User: My target is a NUDIX hydrolase from a Dehalococcoidia bacterium, with this sequence: MSETQPGRGRSRVTVLALDRWGSVLVGGEGPPSAILREGESADAGALRVFEETTGELLEELHLFRDGEANHHVYYCDPDLDLDDLDPPAGTSLRYVAPVEIDAIGLADEARTLLTRFVVSSAYRAMFH

The starting binder is a nanobody: EVKLVESGGGLVQPGGSLRLSCAASGFTFSLSFMAWYRQTPGKQRDLVADILGLDTIDYGDSVKGRFTISRDNTKNTVYLQMNSLKPEDTAVYYCTALYLDRGSPSVISESWGQGTQVTVSS

A model of the two together, with the target as the first chain:
Amino acid sequence: MSETQPGRGRSRVTVLALDRWGSVLVGGEGPPSAILREGESADAGALRVFEETTGELLEELHLFRDGEANHHVYYCDPDLDLDDLDPPAGTSLRYVAPVEIDAIGLADEARTLLTRFVVSSAYRAMFH
Amino acid sequence: EVKLVESGGGLVQPGGSLRLSCAASGFTFSLSFMAWYRQTPGKQRDLVADILGLDTIDYGDSVKGRFTISRDNTKNTVYLQMNSLKPEDTAVYYCTALYLDRGSPSVISESWGQGTQVTVSS
Repeated sequence: MSETQPGRGRSRVTVLALDRWGSVLVGGEGPPSAILREGESADAGALRVFEETTGELLEELHLFRDGEANHHVYYCDPDLDLDDLDPPAGTSLRYVAPVEIDAIGLADEARTLLTRFVVSSAYRAMFH
Repeated sequence: EVKLVESGGGLVQPGGSLRLSCAASGFTFSLSFMAWYRQTPGKQRDLVADILGLDTIDYGDSVKGRFTISRDNTKNTVYLQMNSLKPEDTAVYYCTALYLDRGSPSVISESWGQGTQVTVSS
């Protein structure tokens, strides 16, 4: 019945970081994502996972709501150059344009999230 | 191939209620951004309400508290419940969708229904 409980370390955080062209930064099978640590706020977790994934500290985050409980999704438009990033060894980062979402090997959850994001009013307001 | 079909419009007295429906086909409905717009002759179309997923909802200022948007992903249908209707709500109401369309050069495609007339008149 309650295999997932609010406020425990089972909550997830994901960061959707845009470049100037409206493409979303991903590594592996999706955007930077992690399970929140015990006592960690969602915004602190978002900053942590992004820094662990990219070596960069974000200055701004915006909350994206897509109807999922226990999954905190943030977005931002830092327009980071891949050459300036410092991912962990073996991690390959790339930008995924909307046209590529269904054509690359994203995990199903990541593909669903990116699709909902790129059709959202939040995306349109941020990307021109 | 994409179709949006509105229904439920009509003539109603001030203070009355109507429920609009929009049946959708031809795209992945559950992943789409759905909206209602309205237009009176000679004016721009105005946002009435929009919905992404089940609970990411916005309303135009003039309808907040009176109108409710919802969707049923099992029926591929979006609804607009309109309460406390005023003569100012008289317009053609359009269902709209934004969706990912890999086969389109634009990638994100926008579709509109043909509209349904709502008339609030004593």

Where does it sit on the target?

Expert: The site combines helical residues, including P98, V99, I101, T115, R116 and V119, with a loop running from F64 to E68. Numbering is sequential along each chain and follows no antibody scheme. The structures are computed, so every binding effect is a prediction, not a measurement.

User: Assess whether L100H, in the binder's CDR3, damages binding.

Expert: It does; predicted binding suffers. Leucine rests against target I101, T115 and V118, whereas the mutant cannot be placed reliably. This largely nonpolar patch probably suits leucine better than a polar ring. L100 stays.

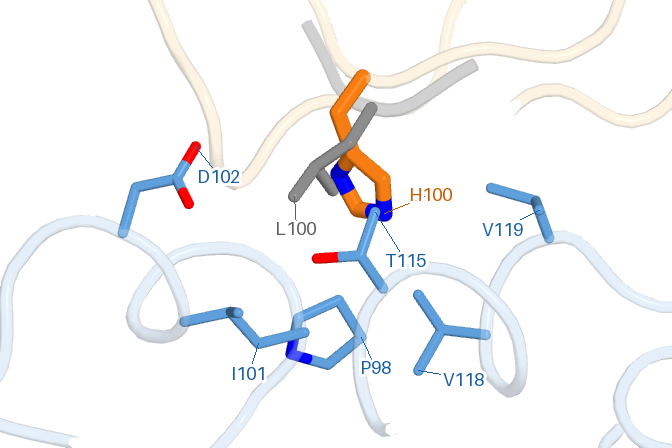
L100H overlaid on the earlier pose near target I101, T115 and V118, with the old side chain gray, the new one orange and target residues blue. In every panel, a dashed line is a polar contact in that particular model; the text counts only contacts that most of the models share.

User: Does L98V, also in CDR3, strengthen binding?

Expert: Yes, it greatly strengthens predicted binding. Leucine contacts target R124, and valine meets both R124 and V119. Target R65 also gains a hydrogen bond with the binder's I57 backbone and a salt bridge with its D58. The shorter side chain may let the whole nanobody settle differently. This mutant becomes the best design so far.

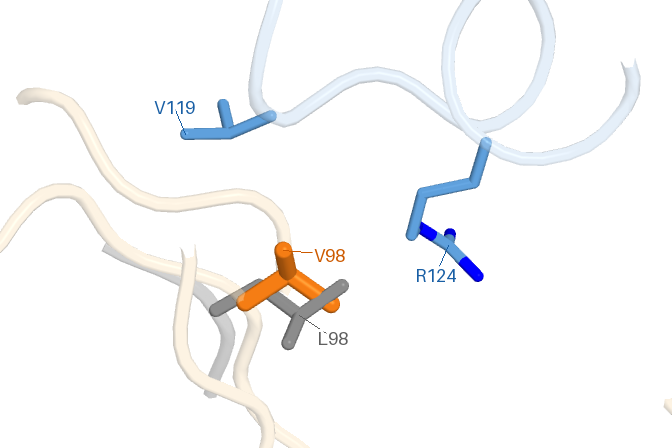
L98V beside target V119 and R124.

User: Say what S106L, further along CDR3, does to the interaction.

Expert: Nothing notable; the modeled interaction holds. Neither serine nor leucine keeps contact with the target, so the added hydrophobic surface apparently has no partner. S106 stays.

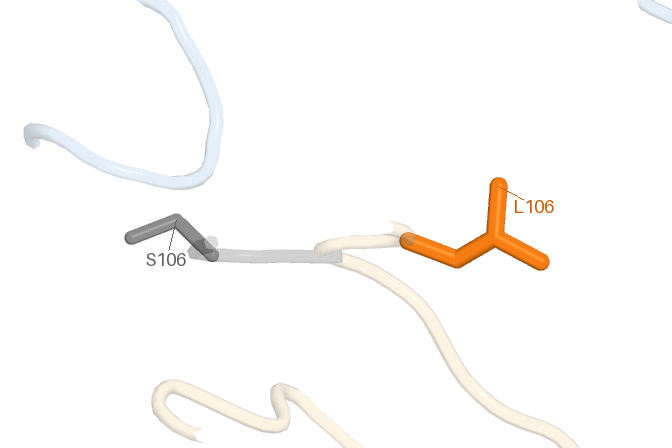
S106L, with the old binder overlaid on the new pose and no target residue close enough to draw.

User: Could you estimate whether Y99N in CDR3 strengthens, weakens or preserves binding?

Expert: It weakens it severely, by this estimate. Tyrosine only grazes target V119, and the mutant has no dependable placement. So slight a contact doesn't explain the loss, though the ring may support CDR3's shape in a way that small, polar asparagine cannot. Y99 is kept.

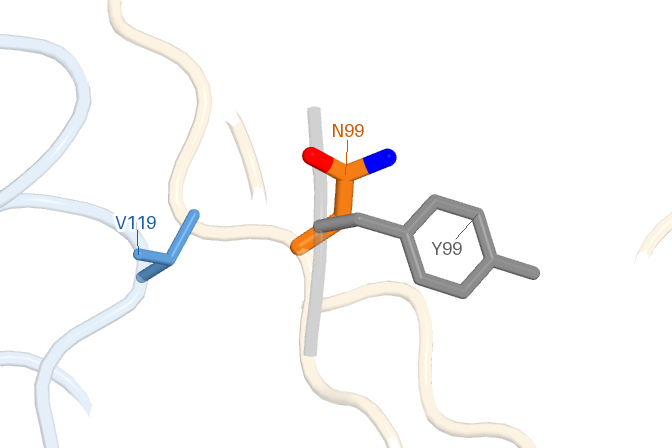
Y99N overlaid on the earlier pose near target V119.

User: Should I57W, in CDR2, go into the affinity-maturation round?

Expert: It's optional; predicted binding seems unaffected. Target R65 loses its hydrogen bond to this position's backbone and its salt bridge with binder D58. Tryptophan finds no lasting contact, but binder R102 picks up target V99, which may compensate. The replacement isn't carried forward.

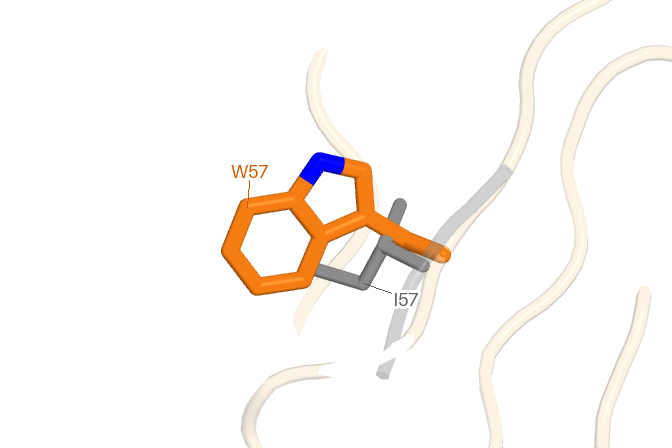
I57W, with no target residue close enough to draw.

User: Assess whether L31F in CDR1 damages binding.

Expert: It does; computed binding suffers badly. Leucine lies against target T115, while the mutant yields no trustworthy bound arrangement. Both side chains are hydrophobic, so the rigid, larger ring may simply fit this helix poorly. L31 remains.

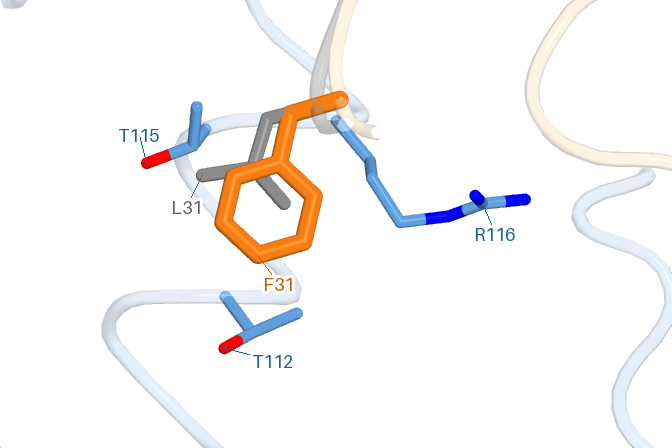
L31F beside target T112, T115 and R116.

User: Does L52D in CDR2 strengthen binding?

Expert: No, predicted binding gets much weaker. Leucine nestles against target F64 and R116, and with aspartate the binder's placement is uncertain. A nearby arginine might seem to invite an acid, but this position probably needs nonpolar reach toward the phenylalanine ring. L52 stays.

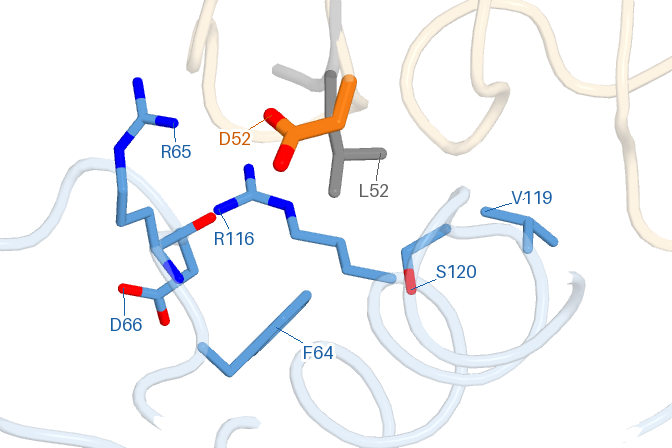
L52D overlaid on the earlier pose near target F64, D66 and R116.

User: Say what V107G in CDR3 does to the interaction.

Expert: It tightens the modeled interaction considerably. In the best design so far, valine has no persistent target contact, and glycine only brushes target P98 and V99. Those contacts hardly explain the gain; perhaps glycine's flexibility and lack of a side chain let the loop sit more comfortably. L98V/V107G is now the best design so far.

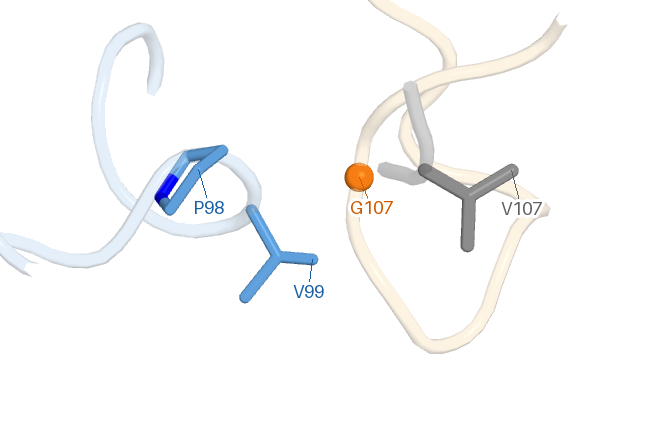
V107G beside target P98 and V99.

User: What's your best estimate for G107M at that same position: does it strengthen, weaken or preserve binding?

Expert: It weakens it sharply, by this estimate. Methionine presses on target P98 and V99, which glycine only skims, and binder R102 gains a salt bridge with target D102. However, binder L100 loses target I101. Bulk here may shift CDR3 out of a better fit, even while adding contacts. G107 is kept.

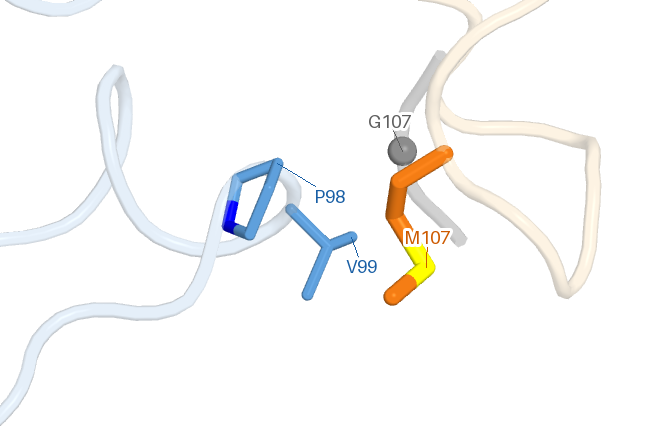
G107M beside target P98 and V99.

User: Should Y99F in CDR3 go into the affinity-maturation round?

Expert: It's optional; binding is expected to stay about the same. Either ring makes only glancing contact with target V119. Taken with Y99N, this suggests that the aromatic ring matters and the hydroxyl is dispensable. The design keeps tyrosine.

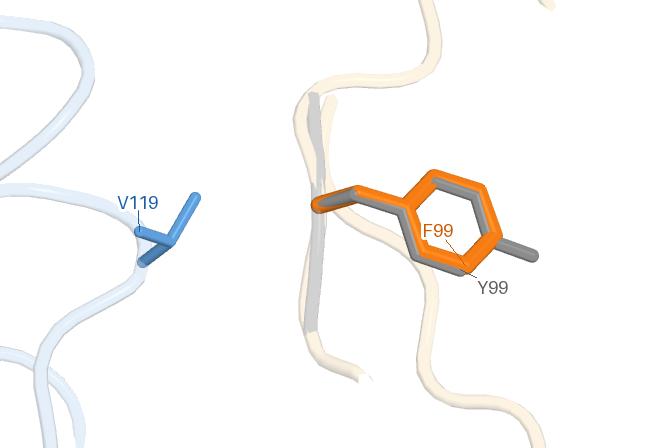
Y99F beside target V119.

User: Assess whether L52V in CDR2 damages binding.

Expert: It does; predicted binding suffers. Leucine now touches target F64, R116 and S120, and valine retains only R116. Valine is still hydrophobic but apparently too short to span this patch, a limitation it shares with aspartate. L52 stays.

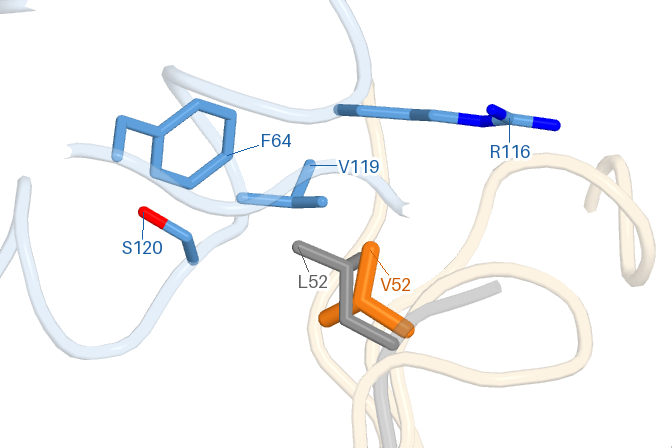
L52V among target F64, R116 and S120.

User: Does L100P in CDR3 strengthen binding?

Expert: No, modeled binding gets far weaker. Leucine covers target P98, I101 and T115. Proline keeps T115 and meets V119 but gives up P98 and I101, while binder F33 loses target S120. Proline has less reach and constrains the backbone, so, like histidine, it seems unable to reproduce leucine's nonpolar fit. L100 remains.

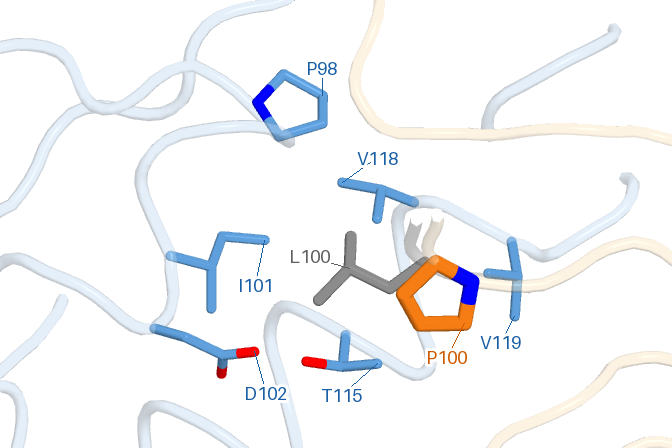
L100P among target P98, I101, T115 and V119.

User: Say what S32I in CDR1 does to the interaction.

Expert: It loosens the predicted interaction greatly. Serine and isoleucine both just graze target V119, so the local contact doesn't explain it. Binder L100 does lose target I101, which suggests that the bulkier, branched side chain may disturb CDR3 indirectly. S32 is retained.

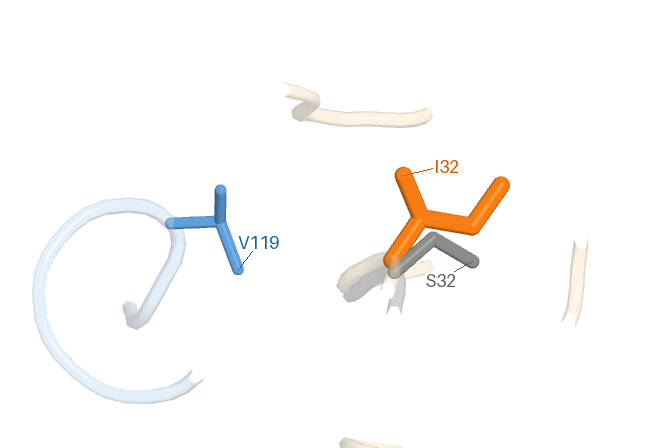
S32I beside target V119.

User: Could you estimate whether G53A in CDR2 strengthens, weakens or preserves binding?

Expert: It strengthens it, by this estimate. Glycine scarcely reaches target R116, whereas alanine sits against it, and the backbones of binder A53 and L54 gain hydrogen bonds to target D66. Binder L52 trades target R116 for D66, and binder L31 adds target T112. The methyl group may fill a small gap while steadying CDR2 for hydrogen bonding. G53A/L98V/V107G becomes the best design so far.

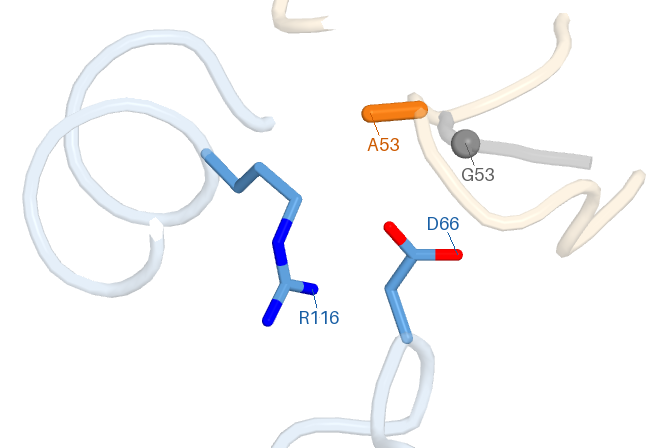
G53A beside target D66 and R116.

User: Should I57L in CDR2 go into the affinity-maturation round?

Expert: No; it seems to undermine predicted binding. Isoleucine lightly touches target R65, and leucine holds no contact. Target D66 loses binder L52 and the hydrogen bond from A53, while binder L31 loses target T112. The effect looks indirect. Since tryptophan is tolerated in a design without A53, it may depend on how CDR2 now sits. I57 stays.

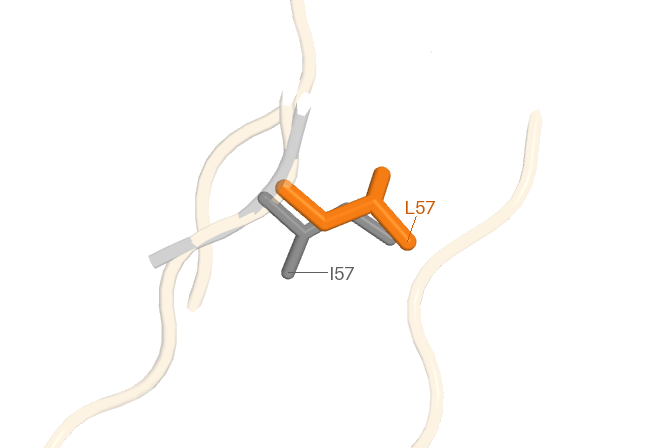
I57L, with no target residue near enough to show.

User: Assess whether L31D in CDR1 damages binding.

Expert: It does; computed binding suffers. Leucine spans target T112, T115 and R116, but aspartate keeps only T115. Binder A53 loses target R116 and its hydrogen bond to D66, and binder L52 shifts from D66 back to R116. Together with L31F, this suggests a need for a medium-sized aliphatic side chain. L31 is kept.

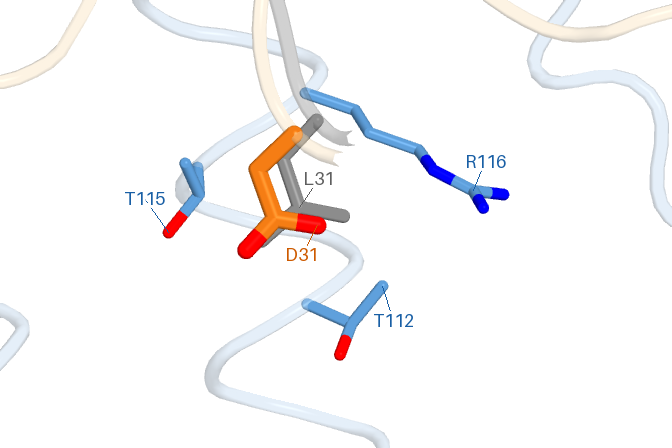
L31D beside target T112, T115 and R116.

User: Which design ranks highest overall?

Expert: G53A/L98V/V107G, which is predicted to bind far better than the start and has a confidently modeled interface. Its sequence is: EVKLVESGGGLVQPGGSLRLSCAASGFTFSLSFMAWYRQTPGKQRDLVADILALDTIDYGDSVKGRFTISRDNTKNTVYLQMNSLKPEDTAVYYCTAVYLDRGSPSGISESWGQGTQVTVSS

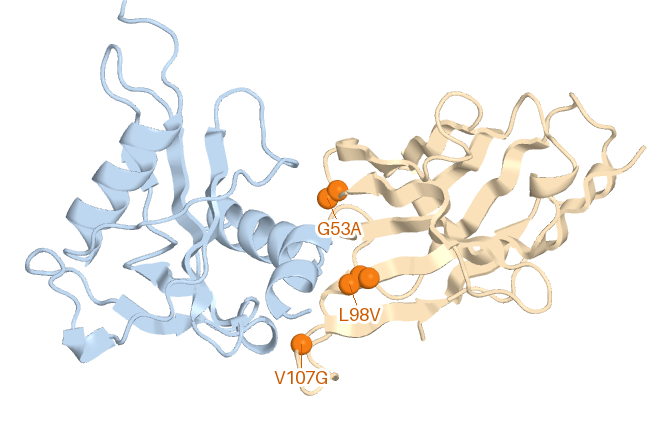
The whole final complex, with the target pale blue, the binder pale orange and the side chains that differ from the start as orange spheres.

User: What does this target want from a binder?

Expert: The predictions favor nonpolar side chains against the helices and polar bonds to the loop. On the helical side, binder L31 covers target T112, T115 and R116, and binder L100 covers target P98, I101 and T115. Binder F33 lies on target V119, S120, S121 and R124, and binder I108 on target P98, V118 and Y123. At the loop, binder L52 reaches target F64, binder A53, L54 and T56 hydrogen-bond to target D66, and binder D58 pairs with target R65. The case for F33, L54, T56, D58 and I108 rests on contacts alone, since no mutant replaces them.

In the binder, the predictions prefer leucine at 31, 52 and 100, an aromatic ring at 99, and compact residues nearby: serine at 32, alanine at 53, valine at 98 and glycine at 107. They disfavor aspartate at 31 or 52, phenylalanine at 31, valine at 52, leucine at 57, asparagine at 99, histidine or proline at 100, and added bulk at 32 or 107.